# Editing a minibinder against a DUF4390 domain-containing protein

Target, a DUF4390 domain-containing protein from Pseudomonadota (possibly one domain of it): MAAGLLCALLTLAGVGSASAHGLEENRATLVLRDQNHVSVTLFITFSEALHRVLAPERSFQEFILTYAAMSPEAFKVTLLKAQSTFQAETSTETADGHRLLLERWRWPEPAAVQQVLRERAMQALVAPNEHPYETALEVRAELQAAKAIASVRVSFPPAFQRVLVVSYQPKQVWVEPRRASPEITF

Starting design, a 68-residue minibinder: MIYKAKVKFEGKERELEFESDELRDDNIIFFAIKKQKIDGKEKIVVFLKTKDKVKVGILKDDKLIILN

In silico complex, binder last:
């Protein structure tokens, strides 16, 4: 009888197909200011990224329950390690290949990240058959170049999977009291 | 203070009773409970949904110790 083998094959396929997808696409907004300064804002689904970098060998449910229930102090230590990896795996360069350094990183508070994990853990326990929901958290960094920047190439951590990038170069003009602005073009 | 709530535990609805002074004015909507191995030790973990966030505690001797 092949019934036991079929059940094992379905179990393996189920495990592979049960990968935890981010509920929202990870996003990045790049804003060029003063011709040589890029402000980078990332919106990251942290439970998914943390699973991939910290414990890819565990099921998402095992991961999320463990880390959501970890002491806040132990979680902070683990989160900082993951953030160091994410920071090292994020790079920017000019079109001619000069590496640019992202600085002044601002990561979410560890408690806020763990709260996201606690919400996902609760969803897994209470409503395992429903589509999960997760709020993306904001990460910021700055890039300062010596020369004007016409373009950049950016690479993100593999744990973020795909990242939707939107770039802006805002036009700025001061509008004085009691005077209309000059013509503002888009 | 003594709290009583119905919880879903291992796929079954059960009644949980515990004592905690740490949940004073929280408006707890519902609980979820799971046995979980943490730091090599098996613990009973309670997830508590309030209006704004999920709190986590360890249940020991019918007392809930809230993790900050």
């Amino acid at each position: 009888m092949a019934a036991g083998l079929l059940c094992a094959l379905l179990t393996l396929a189920g495990v592979g197909s049960a990968s935890a997808h981010g509920l929202e696409e990870n996003r990045a907004t790049l804003v060029l200011r003063d011709q040589n300064h890029v402000s980078v804002t990332l919106f990251i689904t942290f439970s998914e990224a943390l699973h991939r970098v910290l414990a890819p060998e565990r099921s998402f449910q095992e991961f999320i329950l463990t880390y959501a229930a970890m002491s806040p102090e132990a979680f902070k230590v683990t989160l900082l390690k993951a953030q160091s990896t994410f920071q090292a795996e994020t790079s920017t360069e000019t079109a001619d290949g000069h590496r640019l350094l992202l600085e002044r990183w601002r990561w979410p508070e560890p408690a806020a990240v763990q709260q996201v994990l606690r919400e996902r853990a609760m969803q897994a326990l209470v409503a395992p058959n429903e589509h999960p929901y997760e709020t993306a958290l904001e990460v910021r960094a700055e890039l300062q170049a010596a020369k004007a920047i016409a373009s950049v190439r950016v690479s993100f951590p593999p744990a973020f999977q795909r990242v939707l990038v939107v770039s802006y170069q805002p036009k700025q003009v001061w509008v004085e009291p009691r005077r209309a602005s000059p013509e503002i073009t888009f | 203070m003594i709290y009583k709530a119905k919880v879903k535990f291992e796929g079954k609805e059960r009644e949980l009773e515990f004592e905690s002074d740490e949940l004073r004015d929280d408006n707890i909507i519902f609980f979820a409970i799971k046995k979980q191995k943490i730091d090599g030790k098996e613990k009973i973990v309670v997830f508590l949904k309030t209006k704004d966030k999920v709190k986590v505690g360890i249940l020991k001797d019918d007392k809930l110790i809230i993790l900050n």

The site is a largely helical surface of the target, where nonpolar L65, A68, A69, A121, M122, L125 and V126 lie alongside polar T66, Q115, R118 and E119. The starting design meets it mainly with strands 3, 4 and 5. All structures, and all gains or losses of binding, are computed rather than measured. Every edit is to the binder, and each variant is built on and compared with the reference, the best design so far.

## I38→F/F47→M

I38, on strand 3, rests against the target's A69, while F47, on strand 4, lies among the target's L65, A68, A121, M122 and L125. With both replaced, predicted binding is weaker. The variant cannot be placed reliably on the target, so its contacts are unknown. A ring at position 38 may be too bulky, or flexible methionine may fit the nonpolar patch less well.

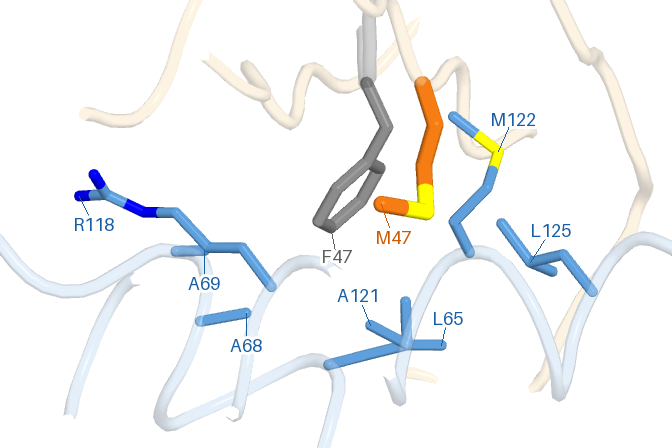
F47→M near the target's L65, A121, M122 and L125, with the old side chain in gray, the new one in orange and target residues in blue. The close-ups each come from a single predicted structure, whose polar contacts are dashed; some don't hold up in repeat predictions, and the text doesn't count them.

## F47→G/V56→Y

This variant removes the F47 side chain from that same patch and enlarges V56, a strand 5 residue touching the target's A69 and R118. It is predicted to bind far more weakly, and no dependable binding arrangement emerges. Glycine tends to destabilize strands, and tyrosine may not fit where valine sits; either could be responsible.

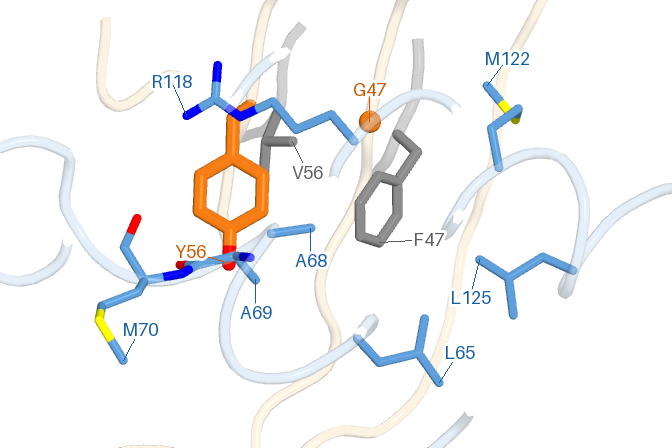
V56→Y and F47→G, laid onto the reference's pose, near the target's L65, A69, R118 and M122.

## F47→L/V54→L

Leucine replaces both the ring of F47 and V54. The latter, on strand 5, hydrogen-bonds through its backbone to the target's Q115 and lies against R118, E119 and M122. The result is a large predicted loss, with the binder's position left uncertain. Both sites stay hydrophobic, so shape may matter: leucine lacks the β-branching that suits valine to a strand.

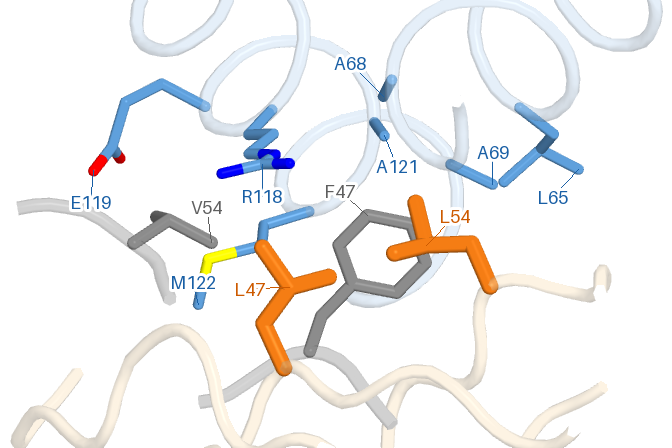
F47→L and V54→L beside the target's L65, R118, E119 and M122.

## A32→V/K49→I/V54→W/V56→Q

A32, on strand 3, touches the target's L125, and K49, on strand 4, forms a salt bridge with its E119. V54 and V56 both lie against the target's R118. Together these edits are predicted to impair binding severely, and the modelled complex is unreliable. Isoleucine cannot form the salt bridge and the other positions all gain bulk, leaving several plausible causes.

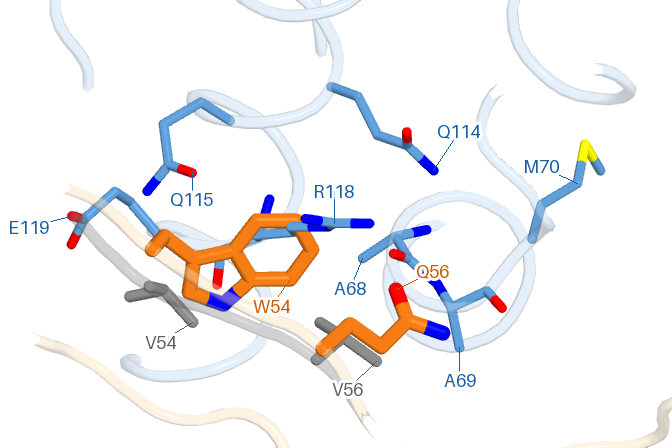
V54→W and V56→Q, laid onto the reference's pose, near the target's A69, Q115, R118 and E119.

## K34→E/F47→Y

K34, on strand 3, lies against the target's L65 and L125, both also touched by F47. Reversing the lysine's charge and adding a hydroxyl to the ring leaves predicted binding about the same, and the reference stands.

The binder shifts. E34 retains L125, while Y47 keeps A121, M122 and L125 and hydrogen-bonds to the backbone of L65. The binder's Q36 moves its hydrogen bond from the target's T66 to that backbone too, and I38 leaves A69. The new interactions may simply offset those lost.

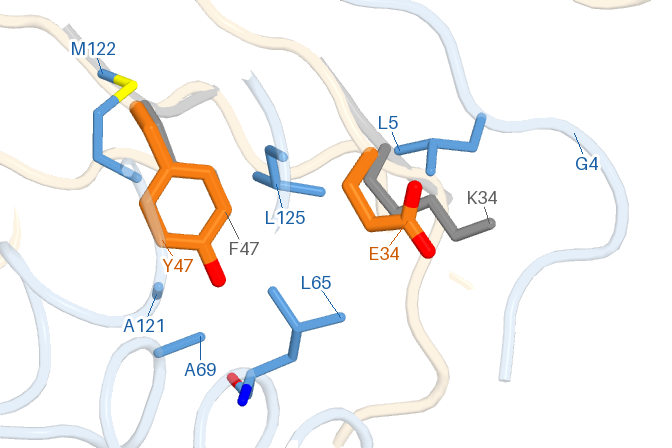
F47→Y and K34→E near the target's L65, A121, M122 and L125, with the old binder laid onto the new pose.

## L48→F/D52→L

L48, on strand 4, only grazes the target's M122, and the loop residue D52 is similarly marginal to E119. Predicted binding is essentially unchanged, so neither edit is kept. F48 still just brushes M122, and L52 makes no lasting contact. The binder's L67 reaches the target's A69 as I38 loses it. The edited positions probably contribute little to the interface.

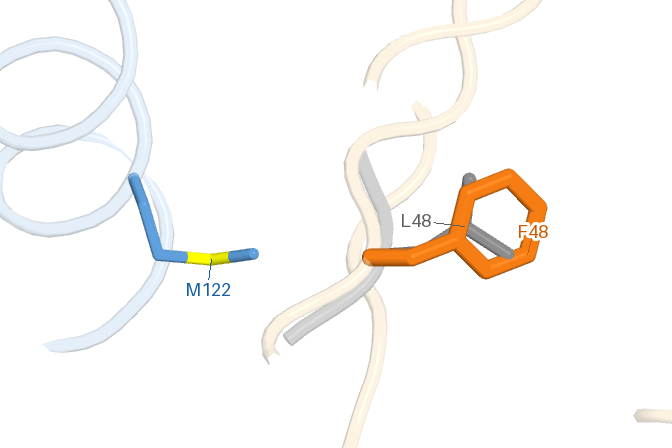
L48→F beside the target's M122, with the old binder laid onto the new pose.

## D25→P/I29→L

Neither D25, in a loop, nor I29, on strand 3, has a persistent contact with the target. The variant is a better predicted binder and becomes the reference. The new residues also stay off the target, and I38 loses its contact with the target's A69, so contacts do not explain the gain. Proline may stiffen the loop, or leucine may settle better within the binder.

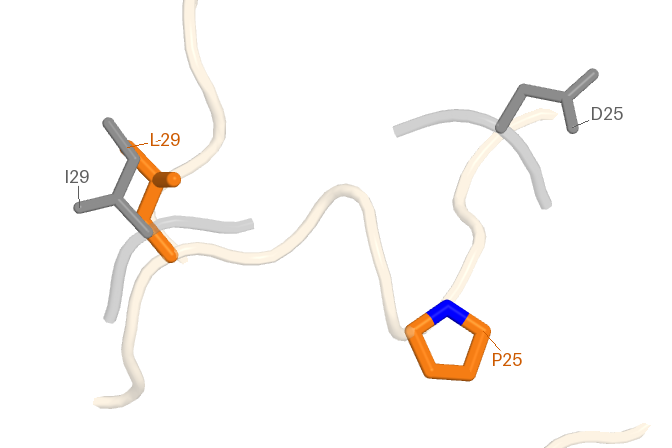
I29→L and D25→P, with no target residue close enough to be drawn.

## K55→F/I66→L

K55, on strand 5, makes only glancing contact with the target's R118, and the binder's I66, on strand 6, has no steady partner on the target. Predicted binding is stronger, and both edits are carried forward. F55 remains marginal to R118 and L66 stays clear, but neighboring V54 regains the backbone hydrogen bond to the target's Q115 seen in the starting design. The edits may help indirectly by positioning strand 5.

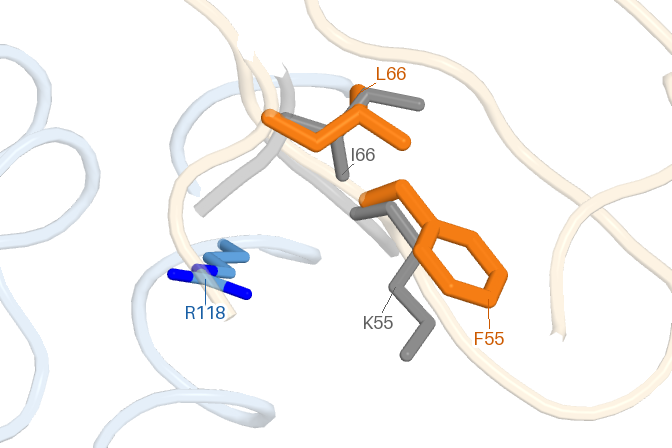
K55→F and I66→L, with the target's R118 and the old binder laid onto the new pose.

## K34→M/V54→T

K34 rests on the target's L65 and L125. V54 now makes backbone hydrogen bonds to the target's Q115 and R118, and fits against R118, E119 and M122. This pair is predicted to impair binding and is dropped.

In a shifted pose, M34 keeps both leucines and the binder's Q36 bonds to the backbone of L65. T54 still bonds to Q115 and touches R118, and it adds hydrogen bonds to E119, but loses M122 and the backbone bond to R118. The new polar interactions may not repay the nonpolar contact given up.

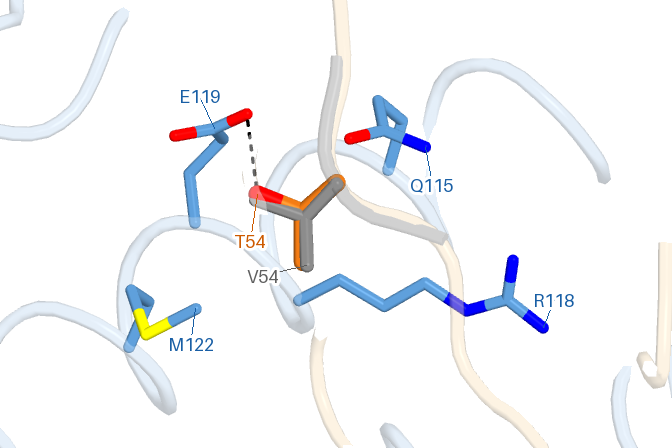
V54→T among the target's Q115, R118, E119 and M122, with the old binder laid onto the new pose.

## F31→I/I33→T/F47→T/L67→A

On strand 3, F31 skims the target's M122 and I33 has no stable target contact. F47 spans the patch from the target's L65 to L125, and the binder's loop residue L67 touches A69. The variant is predicted to bind more tightly and replaces the reference.

I31 stays off the target, T33 grazes L125, A67 retains A69, and T47 touches only M122 and L125. The binder shifts, so that its Q36 hydrogen-bonds to the target's Q61 and lies against E62, its I38 meets T66, and its V45 leaves A69. Smaller side chains may let the sheet seat differently, although no single edit can be credited. The ring at position 47 is evidently dispensable in this combination.

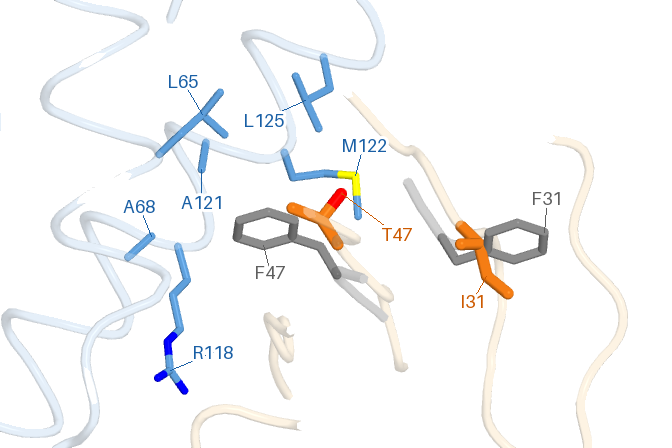
F47→T and F31→I near the target's L65, A121, M122 and L125.

## Q36→A/D52→E

Q36, on strand 3, now bonds to the target's Q61 and lies along E62 and L65, whereas D52 has no consistent target contact. Predicted binding is much weaker, and the binder finds no trustworthy placement. Alanine has neither glutamine's reach nor its amide, making Q36→A the likelier cause than the conservative loop edit.

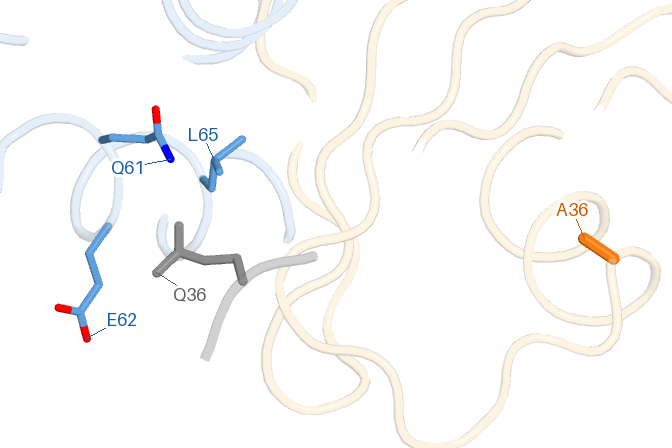
Q36→A, laid onto the reference's pose, beside the target's Q61, E62 and L65.

## K34→E/K53→N

In this reference K34 touches the target's L125, and the loop residue K53 touches Q115. Replacing both gives a far poorer predicted binder, whose contacts cannot be assigned. K34→E was tolerated earlier alongside F47→Y, so the fault may lie with shortening K53. Alternatively, the shifted pose may bring E34 unfavorably near the target's acidic E62.

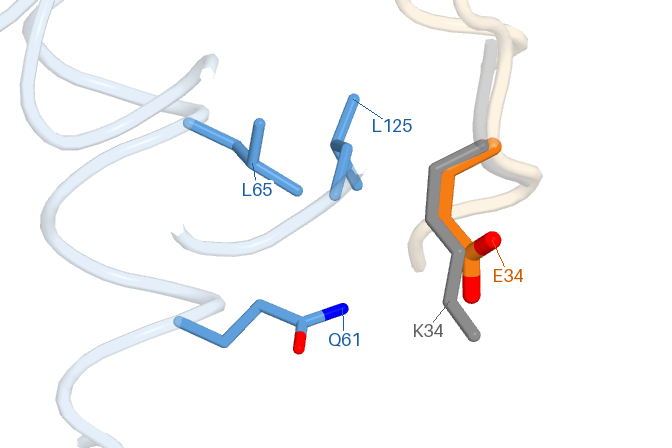
K34→E near the target's Q61, L65 and L125.

## T33→S/V56→Q

T33 is at the fringe of the target's L125, while V56 nestles against A68, A69 and R118. A large predicted loss follows, with no credible model of the complex. Glutamine puts a longer, polar side chain against the alanine methyl groups, which probably suit compact valine better. Serine's lower strand propensity could also contribute.

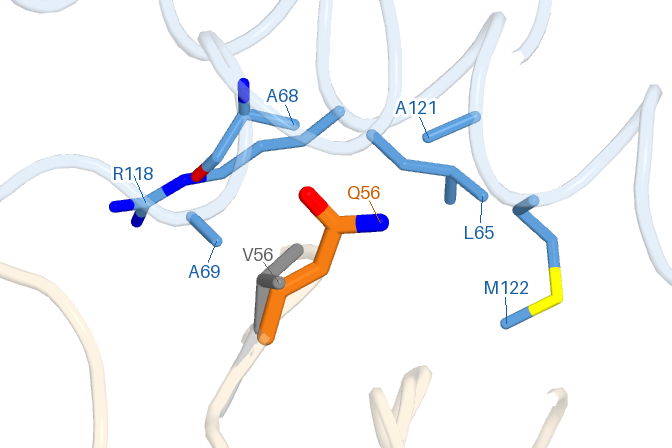
V56→Q, laid onto the reference's pose, near the target's A68, A69 and R118.

## T33→R/Q36→L/T47→I/K49→E

T33 brushes the target's L125, Q36 bonds to Q61, T47 touches M122 and L125, and K49 pairs with E119. The variant is predicted to bind much more weakly, and its orientation is unresolved. Leucine cannot make the side-chain hydrogen bond, and E49 would face the target's E119 with like charge. These are plausible causes, though the other edits may share the blame.

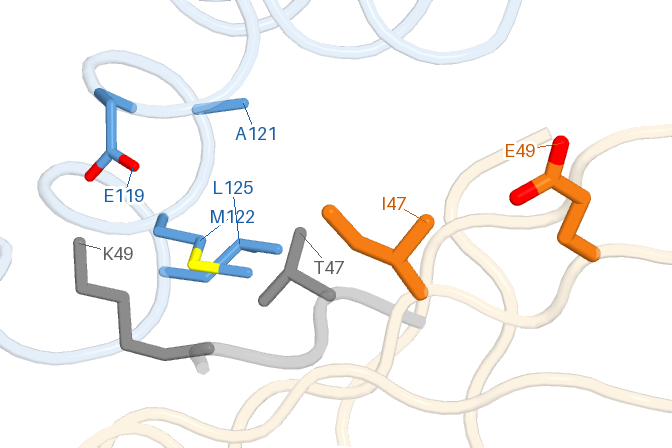
T47→I and K49→E near the target's E119, M122 and L125.

## A32→L/D39→F

A32 sits against the target's L125, and the loop residue D39 is only just within reach of its R58. Enlarging both is predicted to impair binding greatly. Yet contacts are added: L32 reaches the target's V126 as well as L125, and F39 lies against R58 and T66. The contacts do not account for the loss, though the extra bulk may strain the fit, or removing aspartate may forfeit a weak attraction to R58.

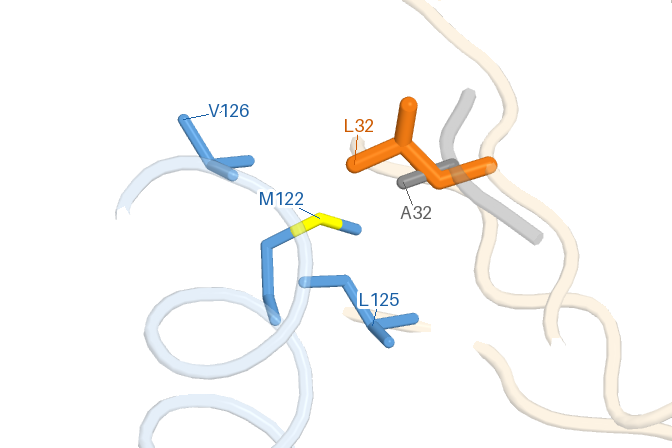
A32→L beside the target's M122, L125 and V126.

## F30→L/K34→F/Q36→H/A67→F

F30, on strand 3, covers the target's M122 and V126. K34 touches L125, Q36 engages Q61, E62 and L65, and the binder's A67 meets A69. With these edits, predicted binding is far weaker.

The binder shifts again. F34 adds the target's L65 and A69, F67 adds P72, and V45 returns to A69. However, L30 loses V126, H36 bonds to T66 instead of Q61, I38 leaves T66, and T47 parts from M122 and L125. The new rings may lever the sheet out of its more favorable seating.

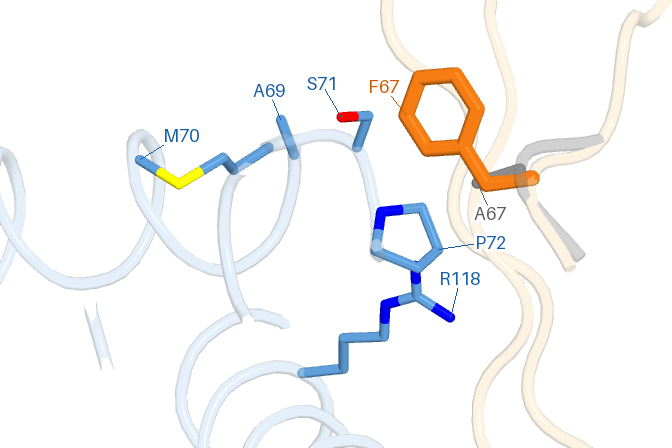
A67→F near the target's A69, S71 and P72, with the old binder laid onto the new pose.

## The resulting design

The best design carries D25→P/I29→L, K55→F/I66→L and F31→I/I33→T/F47→T/L67→A. Its predicted binding is far stronger than that of the starting design, and its interface is modelled with confidence.

Final sequence: MIYKAKVKFEGKERELEFESDELRPDNILFIATKKQKIDGKEKIVVTLKTKDKVFVGILKDDKLILAN

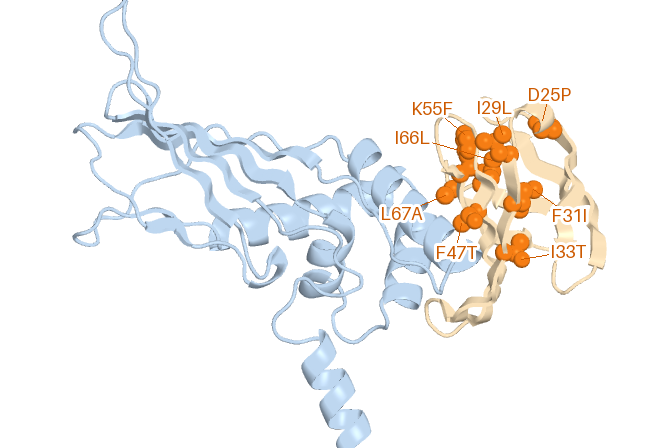
The whole final complex, with the target in pale blue, the binder in pale orange and side chains that differ from the start as orange spheres.

## What the target wants from a binder

The predictions favor a sheet that covers the target's M122, L125 and V126 with an aromatic F30, a small A32, the aliphatic stem of K34 and a compact T47. Position 47 depends on its surroundings, since phenylalanine and tyrosine also serve in earlier designs. Small nonpolar side chains suit the remaining core: the binder's V54 against the target's R118, E119 and M122, V56 against A68, A69 and R118, and A67 against A69.

Around this core, the predictions favor the binder's Q36 amide for the target's Q61, I38 beside T66, a positive K49 for E119, and K53 and the V54 backbone at Q115. Edits away from direct contact are also worth exploring, as they can bring predicted gains.

The predictions argue against enlarging binder position 32, putting bulkier or polar residues at 54 or 56, and giving up Q36 or K49. Each of these changes came with other edits, so the individual effects are inferred. Added hydrophobic contact alone does not ensure stronger predicted binding.